Fitting a nanobody to a helical face of a mycobacterial DUF222 protein

A helical surface rich in glycine and alanine offers few side chains to grip, and the arginines beside it need polar partners if they are to be buried. This mixture of flat and charged surface was the problem posed by the site on a DUF222 domain-containing protein from Mycobacterium. All structures and binding effects described here were computed, and none was measured.

Target sequence: MTTSPEQREPVNIDDDVAFITEQMERLKELGDRDGTGNILDDEDVYDLSVRWGTALAGRLPRIAHYSATGALTDCDEHRFQSLCDGLRELSPLIERFKLTHPDLAGCPDTRANGRHRQKKPAAKRRRLLAR

Starting nanobody: QVQLQESGGGLVQAGGSLRLSCAASGSISSDDVMGWYRQAPGKEREFVAAITSEGNITYADSVKGRFTISRDNAKNTVYLQMNSLKPEDTAVYYCAVDDLRRPSKLYWGQGTQVTVSS

Predicted structure:
């Protein structure tokens, strides 16, 4: 099987998305177990804390970089958006378990809807709607 | 099969500075992230800072403005410049690397002690 000679293939973020998603799911599971009064294993919390740092330090910025340079497919932009939304929803658990807060400044959209209207976001949304 | 060697730890007075280094050897792709974690006595290990091979930098909130991470890709070496050190920065500092072209597998150094006296 021969790949196309112009290997402008979009960057592959499958492993990044999978790893970050796994850590988010583990955080939700810890939150559920803690909320039911179950005794949490210190190794479970420690292991999550280390993996969480890795996901936010390497994998998330890698996706954000490719989004900012236009290297992601539309499908992968949606996957990136879903990660960002999920991370925002997890803020209470992130704080409860004293995990590193993600830097969401590179995340698209939801930060732009209200926070960036003072610059250009409202104008861009109006132009989008005028279509 | 990645080996990490930290150096630069030691004892320093509050307000002082230290520079940590970590050299990586072995089979790591050119698309990776190197970073620093720390574990203080009686506390869990926490993220400090990381830098990708492309130069994207992330800091923990507790060290922003005081610590600077950098790397030399030709030497596969990451540095952590720690300024305005406080007693609460006392910890064992660990270097780590993750190869971003593969499923996540974090390689760790053995750690270097940083002690900040008041």
């Amino acid at each position: 099987m021969t790949t196309s000679p112009e290997q402008r293939e979009p960057v592959n973020i499958d492993d990044d998305v999978a790893f970050i998603t796994e850590q988010m799911e583990r955080l939700k599971e810890l939150g559920d177990r803690d909320g039911t009064g179950n005794i949490l294993d210190d190794e479970d919390v420690y292991d999550l804390s280390v993996r969480w740092g890795t996901a936010l330090a390497g994998r998330l910025p890698r996706i954000a970089h490719y989004s900012a340079t236009g290297a992601l497919t539309d499908c992968d932009e949606h996957r990136f958006q879903s990660l960002c939304d999920g991370l925002r929803e997890l803020s209470p658990l992130i704080e409860r378990f004293k995990l590193t807060h993600p830097d969401l400044a590179g995340c698209p959209d939801t930060r732009a809807n209200g926070r960036h209207r003072q610059k250009k976001p409202a104008a861009k949304r109006r132009r989008l709607l005028a279509r | 099969q990645v080996q990490l060697q930290e150096s630069g730890g030691g004892l320093v007075q509050a307000g002082g500075s230290l520079r940590l280094s970590c050299a990586a050897s072995g089979s790591i792709s050119s698309d990776d992230v190197m970073g620093w974690y720390r574990q203080a006595p009686g506390k869990e290990r926490e993220f400090v800072a990381a830098i990708t091979s492309e130069g994207n930098i992330t800091y923990a909130d507790s060290v922003k403005g005081r610590f600077t991470i950098s790397r030399d890709n030709a030497k596969n070496t990451v540095y952590l410049q720690m300024n305005s050190l406080k007693p609460e920065d006392t910890a064992v500092y660990y270097c780590a690397v993750d190869d971003l072209r593969r499923p996540s597998k974090l390689y760790w150094g053995q750690g270097t002690q940083v002690t900040v006296s008041s």

Residues are numbered sequentially along each chain, without an antibody numbering scheme. Target residues are labelled as such, and all others belong to the nanobody. Each variant was built on and compared with the template, the best design up to that point.

The first variant was T52S+T58A+R101S. In CDR2, T52 grazed target A57 and G58 and T58 rested on target A57, while R101 in CDR3 brushed target D15. It was a better predicted binder and became the template. A58 kept its contact, S52 still grazed target A57, S101 had no lasting partner, and S104 gained a hydrogen bond to target R59. Smaller side chains may have let the loops settle, though no single mutation can be credited.

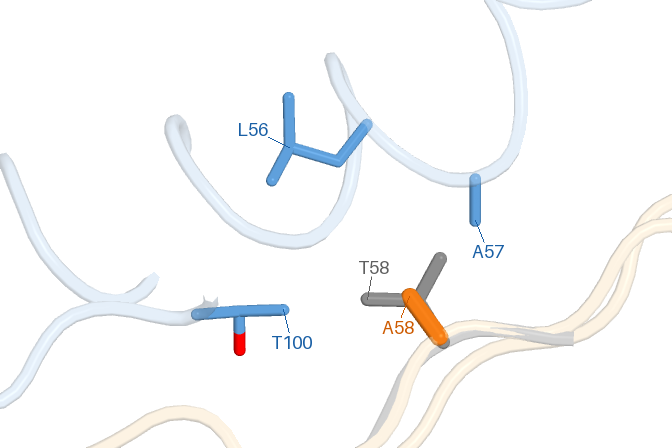
T58A near target L56, A57 and T100, with the old binder laid onto the new pose, the old side chain gray, the new one orange and target residues blue. In every panel, a dashed line is a polar contact in that particular model; the text follows the consensus of the predictions, so the two can differ.

A58G+P103M+S104G changed the alanine against target A57 and two CDR3 residues: P103 lay against target D15, and S104 touched target F19 and hydrogen-bonded to target R59. The combination was expected to hurt greatly. No reliable binding geometry emerged. Adding glycines while removing a proline may have left the loops too flexible.

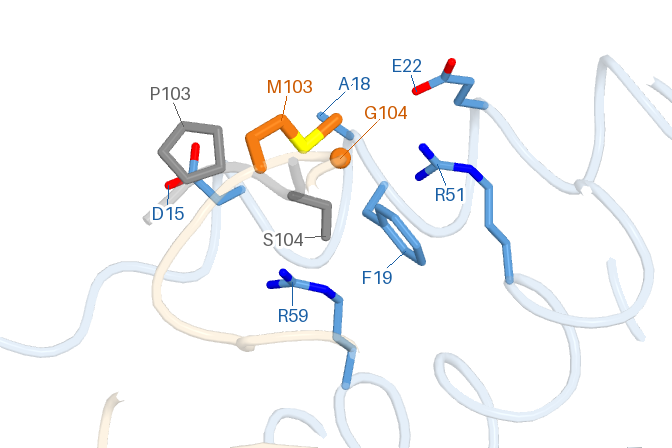
P103M and S104G with target D15, F19 and R59.

In I51N+N56S+D99L, the replaced residues were I51, which skimmed target A57, N56, which met target P61, and D99, whose backbone bonded to target R59. This was a much poorer predicted binder. It could not be placed with confidence, so contacts offer no explanation. Position 51 usually faces into a nanobody's core, where asparagine might be destabilizing.

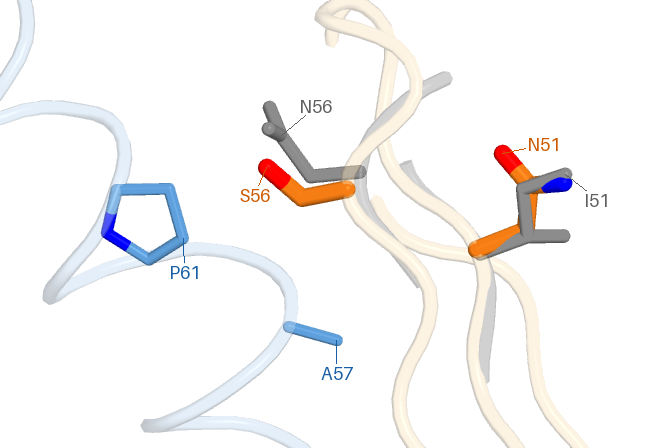
N56S and I51N near target A57 and P61, with the variant laid onto the earlier design's pose.

L100V+R102F altered two CDR3 residues whose backbones bonded to target R59; L100 also lay across target G58, R59 and R62. The pair was expected to reduce affinity sharply. The nanobody moved, V100 held only target R59, and F102 found no stable partner. The salt bridge from D31 to target R62 and the S104 bond to target R59 disappeared, suggesting a general loosening around the arginines.

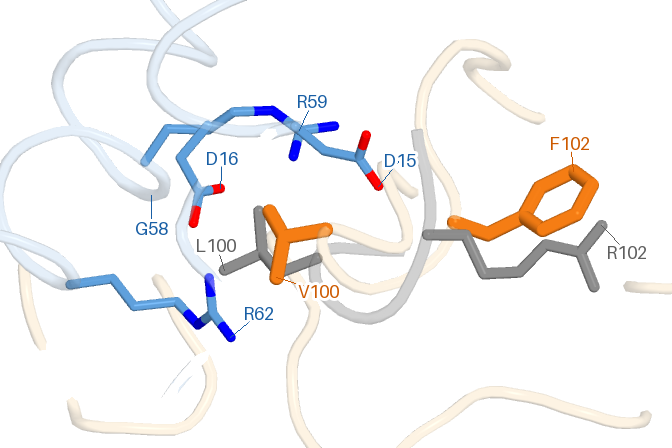
L100V and R102F with target G58, R59 and R62.

A50P+S52P+D98E+D99E spanned two loops. A50 and S52 lightly touched target A57, D98 contacted target T54 and formed a salt bridge with target R59, and D99 bonded to that arginine through its backbone. The result was a far poorer predicted binder. The prolines met target A57 and G58 and E98 kept the salt bridge, but the nanobody was displaced, and L100 and R102 lost their backbone bonds to target R59. The rigid prolines may have distorted CDR2, or the longer acids CDR3.

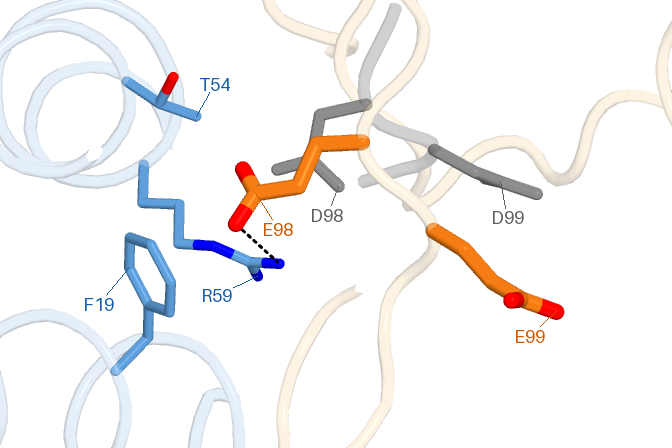
D98E and D99E with target F19, T54 and R59.

D99Y+L100Q+P103G+S104D reworked CDR3, where D99, L100 and S104 all bonded to target R59 and P103 met target D15. These mutations were expected to hurt. Y99 and G103 made no persistent contact, Q100 only skimmed the surface, and D104 retained just target F19. R102 also released target R59, and the lost bonds to this arginine probably explain the decline.

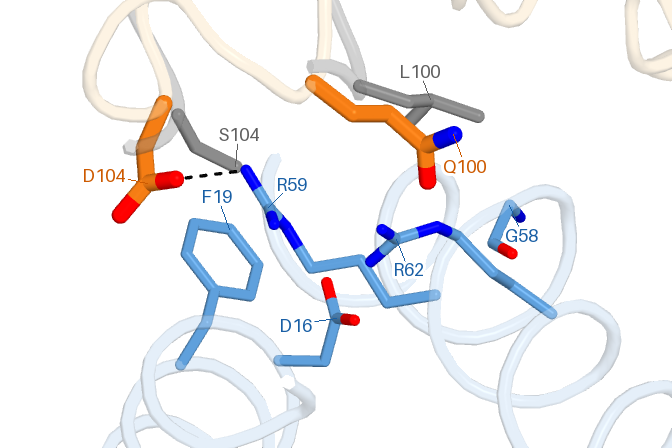
L100Q and S104D with target F19, G58, R59 and R62.

Y59K+L100Q+S104L replaced Y59 in CDR2, whose backbone bonded to target T100, along with L100 over target G58, R59 and R62 and S104 beside target F19 and R59. It was expected to reduce affinity. K59 preserved the backbone bond, and Q100 bonded to target R59 and R62. L104 still touched target F19 but had no hydroxyl to offer target R59, a plausible cost, and P103 left target D15.

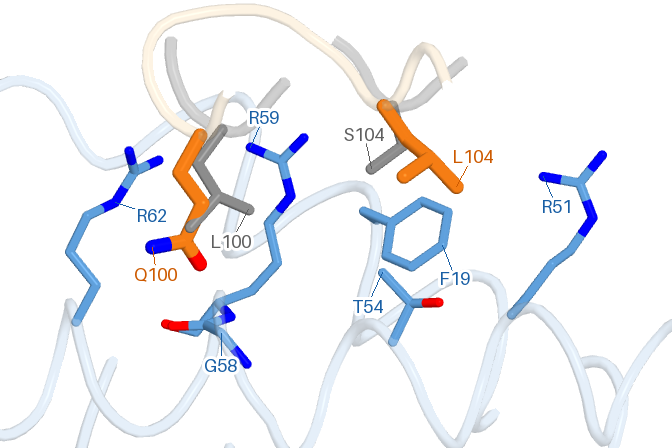
L100Q and S104L with target F19, G58, R59 and R62.

L100Y+S104K put larger side chains in place of the leucine and serine that both bonded to target R59. This was expected to hurt badly. The model gave no trustworthy complex. Tyrosine may have been too bulky, and lysine would have brought positive charge close to target arginines.

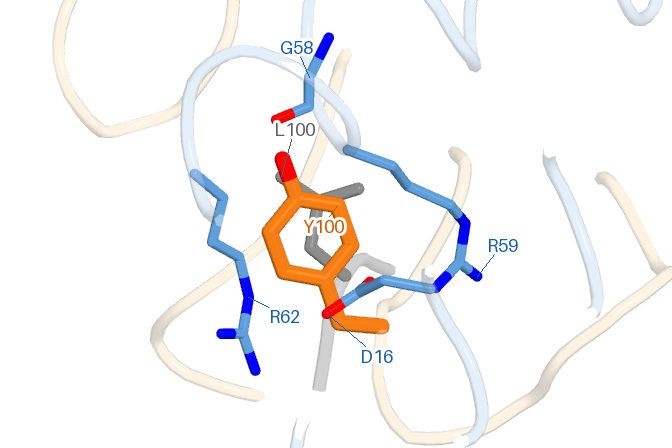
L100Y with target G58, R59 and R62.

S52N+N56T was confined to CDR2, where S52 grazed target A57 and N56 leaned on target P61. It was a poorer predicted binder. N52 brushed target G58 and T56 stayed on target P61. Farther away, framework Y37 switched its hydrogen bond from target T54 to the target V50 backbone, R102 released target R59, and S104 left target F19. The cost therefore seemed indirect.

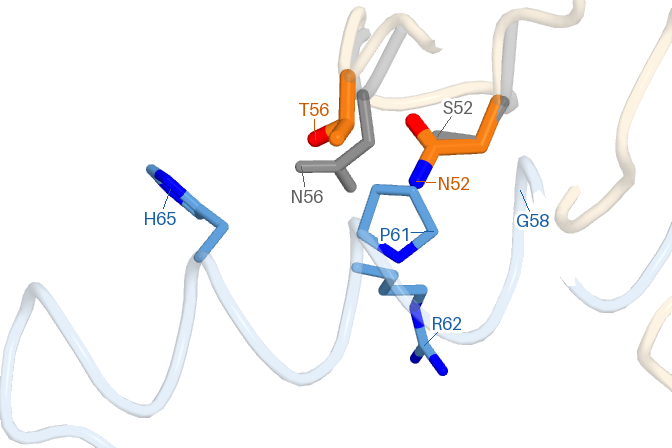
N56T and S52N near target G58 and P61, with the old binder laid onto the new pose.

S29F+Y59D+L100Q+P103S involved all three loops. S29 in CDR1 had no regular partner, Y59 bonded through its backbone to target T100, L100 covered target G58, R59 and R62, and P103 met target D15. The set was expected to enhance affinity and became the template. F29 remained unengaged, D59 only grazed target T100, and Q100 held target R59. S103 made a backbone bond to target R51, perhaps allowed by the release of proline's constraint. V33 reached target T54 and Y37 bonded to the target V50 backbone instead of target T54, while D31 lost its salt bridge. Since L100Q had also appeared in poorer variants, its effect may have depended on its neighbours.

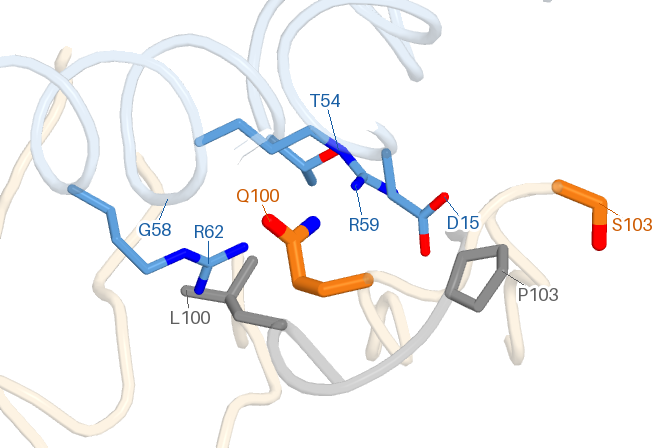
L100Q and P103S with target D15, R59 and R62.

S103K+S104D introduced charges at two serines that bonded to target R51, with S104 also touching target F19. The variant was expected to reduce affinity greatly. D104 formed a salt bridge with target R51, but K103 merely brushed target R59, the nanobody changed position, and S101 lost its backbone bond to target R59. The new ion pair apparently could not repay the disturbance to the loop.

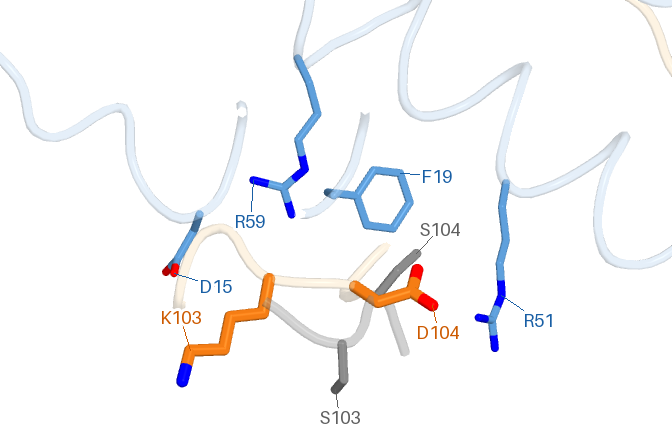
S104D and S103K with target F19, R51 and R59.

A58N+S104R enlarged A58, seated against target L56 and A57, and S104, next to target F19 and R51. It was a much poorer predicted binder. No dependable arrangement was found; crowding at either position, or repulsion between arginines, could have been responsible.

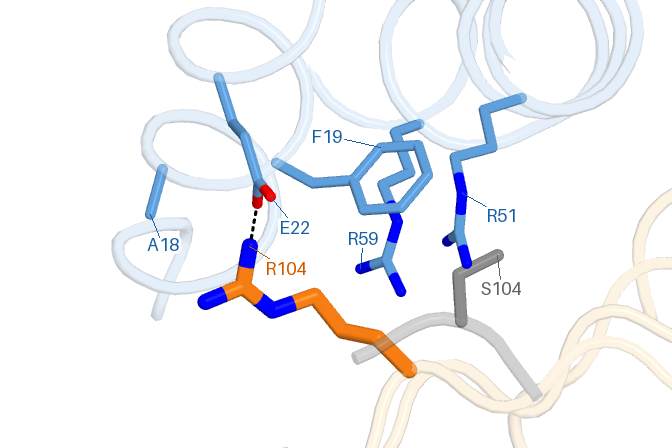
S104R with target F19, R51 and R59.

S101E+R102Q changed S101, whose backbone bonded to target R59, and R102, which lay along target D15 and A18. The pair was expected to hurt considerably. E101 lost steady contact and Q102 only skimmed target D15 and R59, although D31 regained its salt bridge. Making the loop more negative near target D15 may have pushed it away.

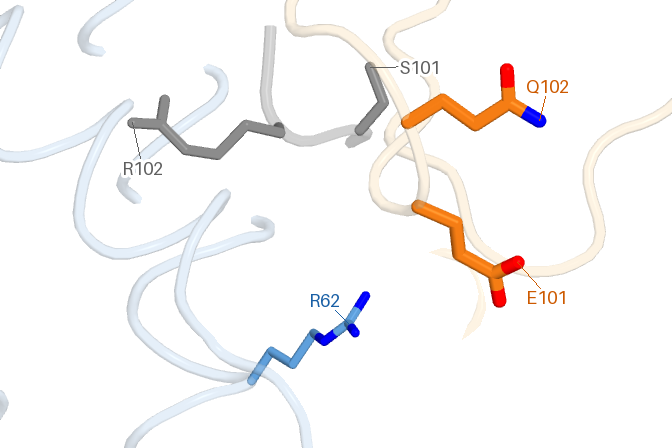
R102Q and S101E with target R62, the old binder laid onto the new pose.

V33I+D59S altered V33 in CDR1, resting on target T54, and D59, in slight contact with target T100. This was a poorer predicted binder. I33 met target A57 and G58 instead, and S59 behaved much like the aspartate. The D31 salt bridge returned, but Q100 no longer lay against target R59 and S103 lost its bond to target R51. The larger isoleucine may have unseated CDR3.

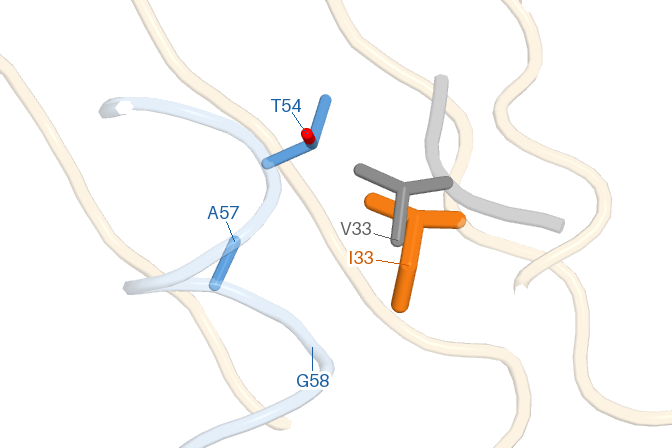
V33I with target T54, A57 and G58.

D99E+L106F lengthened D99, which by then had no consistent partner, and enlarged L106, which lay on target V50 and R51. It was expected to help and was carried forward as the template. E99 stayed free, while F106 extended the contact to target T54. A50 also reached target T54, and Q100 bonded to the target T54 backbone and to target R62, though S103 released target R51. A broad ring covering the helix is the likelier explanation, but the two mutations were not separated.

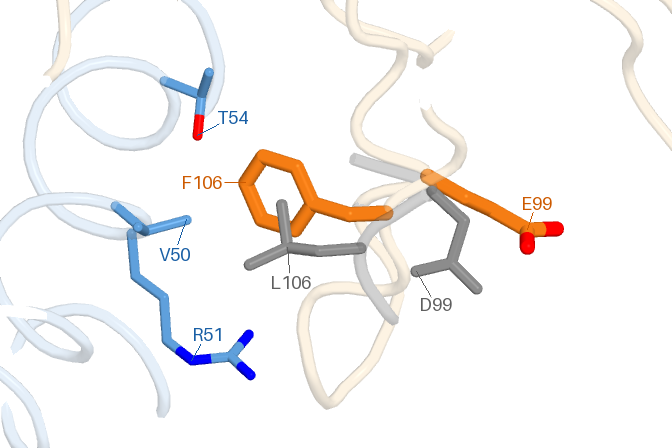
L106F and D99E with target V50, R51 and T54.

A58G+D59S+Q100S shortened three residues. A58 touched target L56 and A57, D59 bonded through its backbone to target T100, and Q100 linked target T54, R59 and R62. The variant was expected to reduce affinity steeply. The nanobody slid, with binder G58 bonding backbone to backbone with target A57 and S59 leaving target T100. S100 only grazed the arginines, and S101 and S104 lost their bonds to target R59. Serine was probably too short to replace glutamine's links.

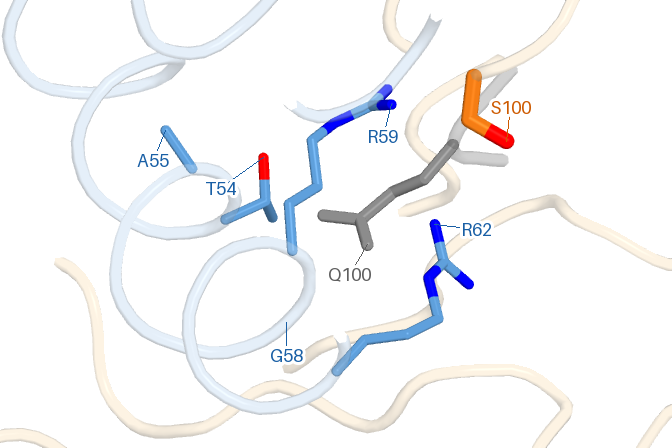
Q100S with target T54, R59 and R62.

S103E+F106E placed acids at S103, which brushed target F19 and R59, and F106, which covered target V50, R51 and T54. It was a far poorer predicted binder. E103 found no partner, E106 scarcely reached target V50, and Q100 lost its bonds to target T54 and R62. Despite the nearby arginines, this patch appeared to need nonpolar cover more than negative charge.

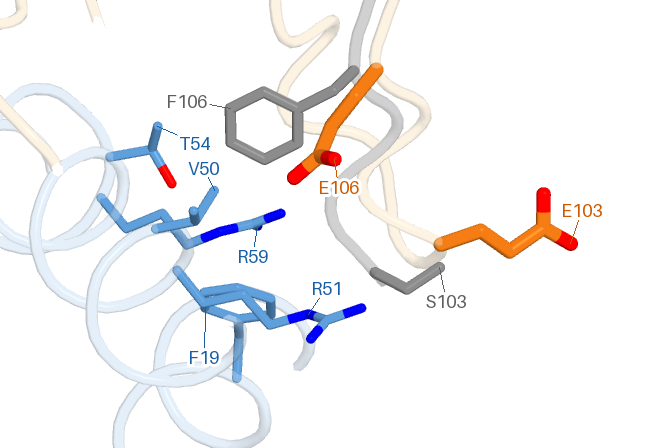
F106E and S103E with target V50, R51, T54 and R59.

A58L+D59Y+R102S+F106L changed A58 against target L56 and A57, D59 bonded to target T100, R102 against target D15, and F106 over target V50, R51 and T54. Together they were expected to hurt greatly. L58 added contact with target T100, but Y59 and S102 only grazed their partners and L106 kept just target V50. Q100 released target R62 and S104 released target R59. The extra bulk in CDR2 seemingly could not offset the weakened CDR3 contacts.

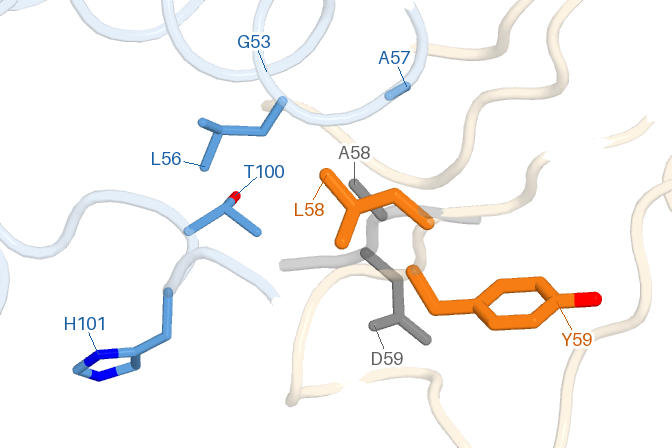
A58L and D59Y with target L56, A57 and T100.

The best design was thus the template produced by D99E+L106F, a far better predicted binder than the start, with a confidently modelled interface. In all, it carried S29F+T52S+T58A+Y59D+D99E+L100Q+R101S+P103S+L106F.

Final nanobody: QVQLQESGGGLVQAGGSLRLSCAASGSIFSDDVMGWYRQAPGKEREFVAAISSEGNIADADSVKGRFTISRDNAKNTVYLQMNSLKPEDTAVYYCAVDEQSRSSKFYWGQGTQVTVSS

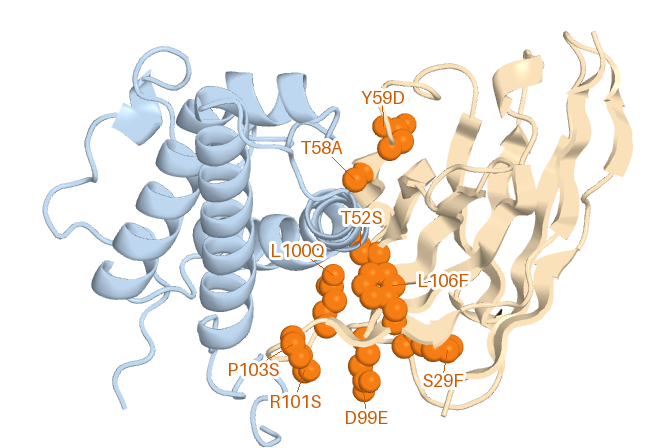
The final complex, with the target pale blue, the binder pale orange and side chains that differ from the start as orange spheres.

The predictions favored aromatic cover for the helix around target V50 to T54, supplied by F106 and framework Y37, F47 and W108, with E44 and R45 against target Y46. Small side chains suited the close approaches: V33 and A50 at target T54, and A58 at target L56 and A57. N56 met target P61, and the D59 backbone held target T100. The arginine-rich edge favored neutral hydrogen-bonding groups, with Q100 linking target T54 and R62, the S101 backbone holding target R59, and S104 bonding to target R51 and R59 beside target F19. D98 bonded to target T54, and R102 lay against target D15.

Because mutations came in groups, these preferences remain inferences. The predictions argued against glycine or larger residues at binder position 58, prolines in CDR2, charges at 103 or 106, and replacing R102 or S104. They favored preserving CDR3's hydrogen bonds around the target arginines over gaining an isolated salt bridge.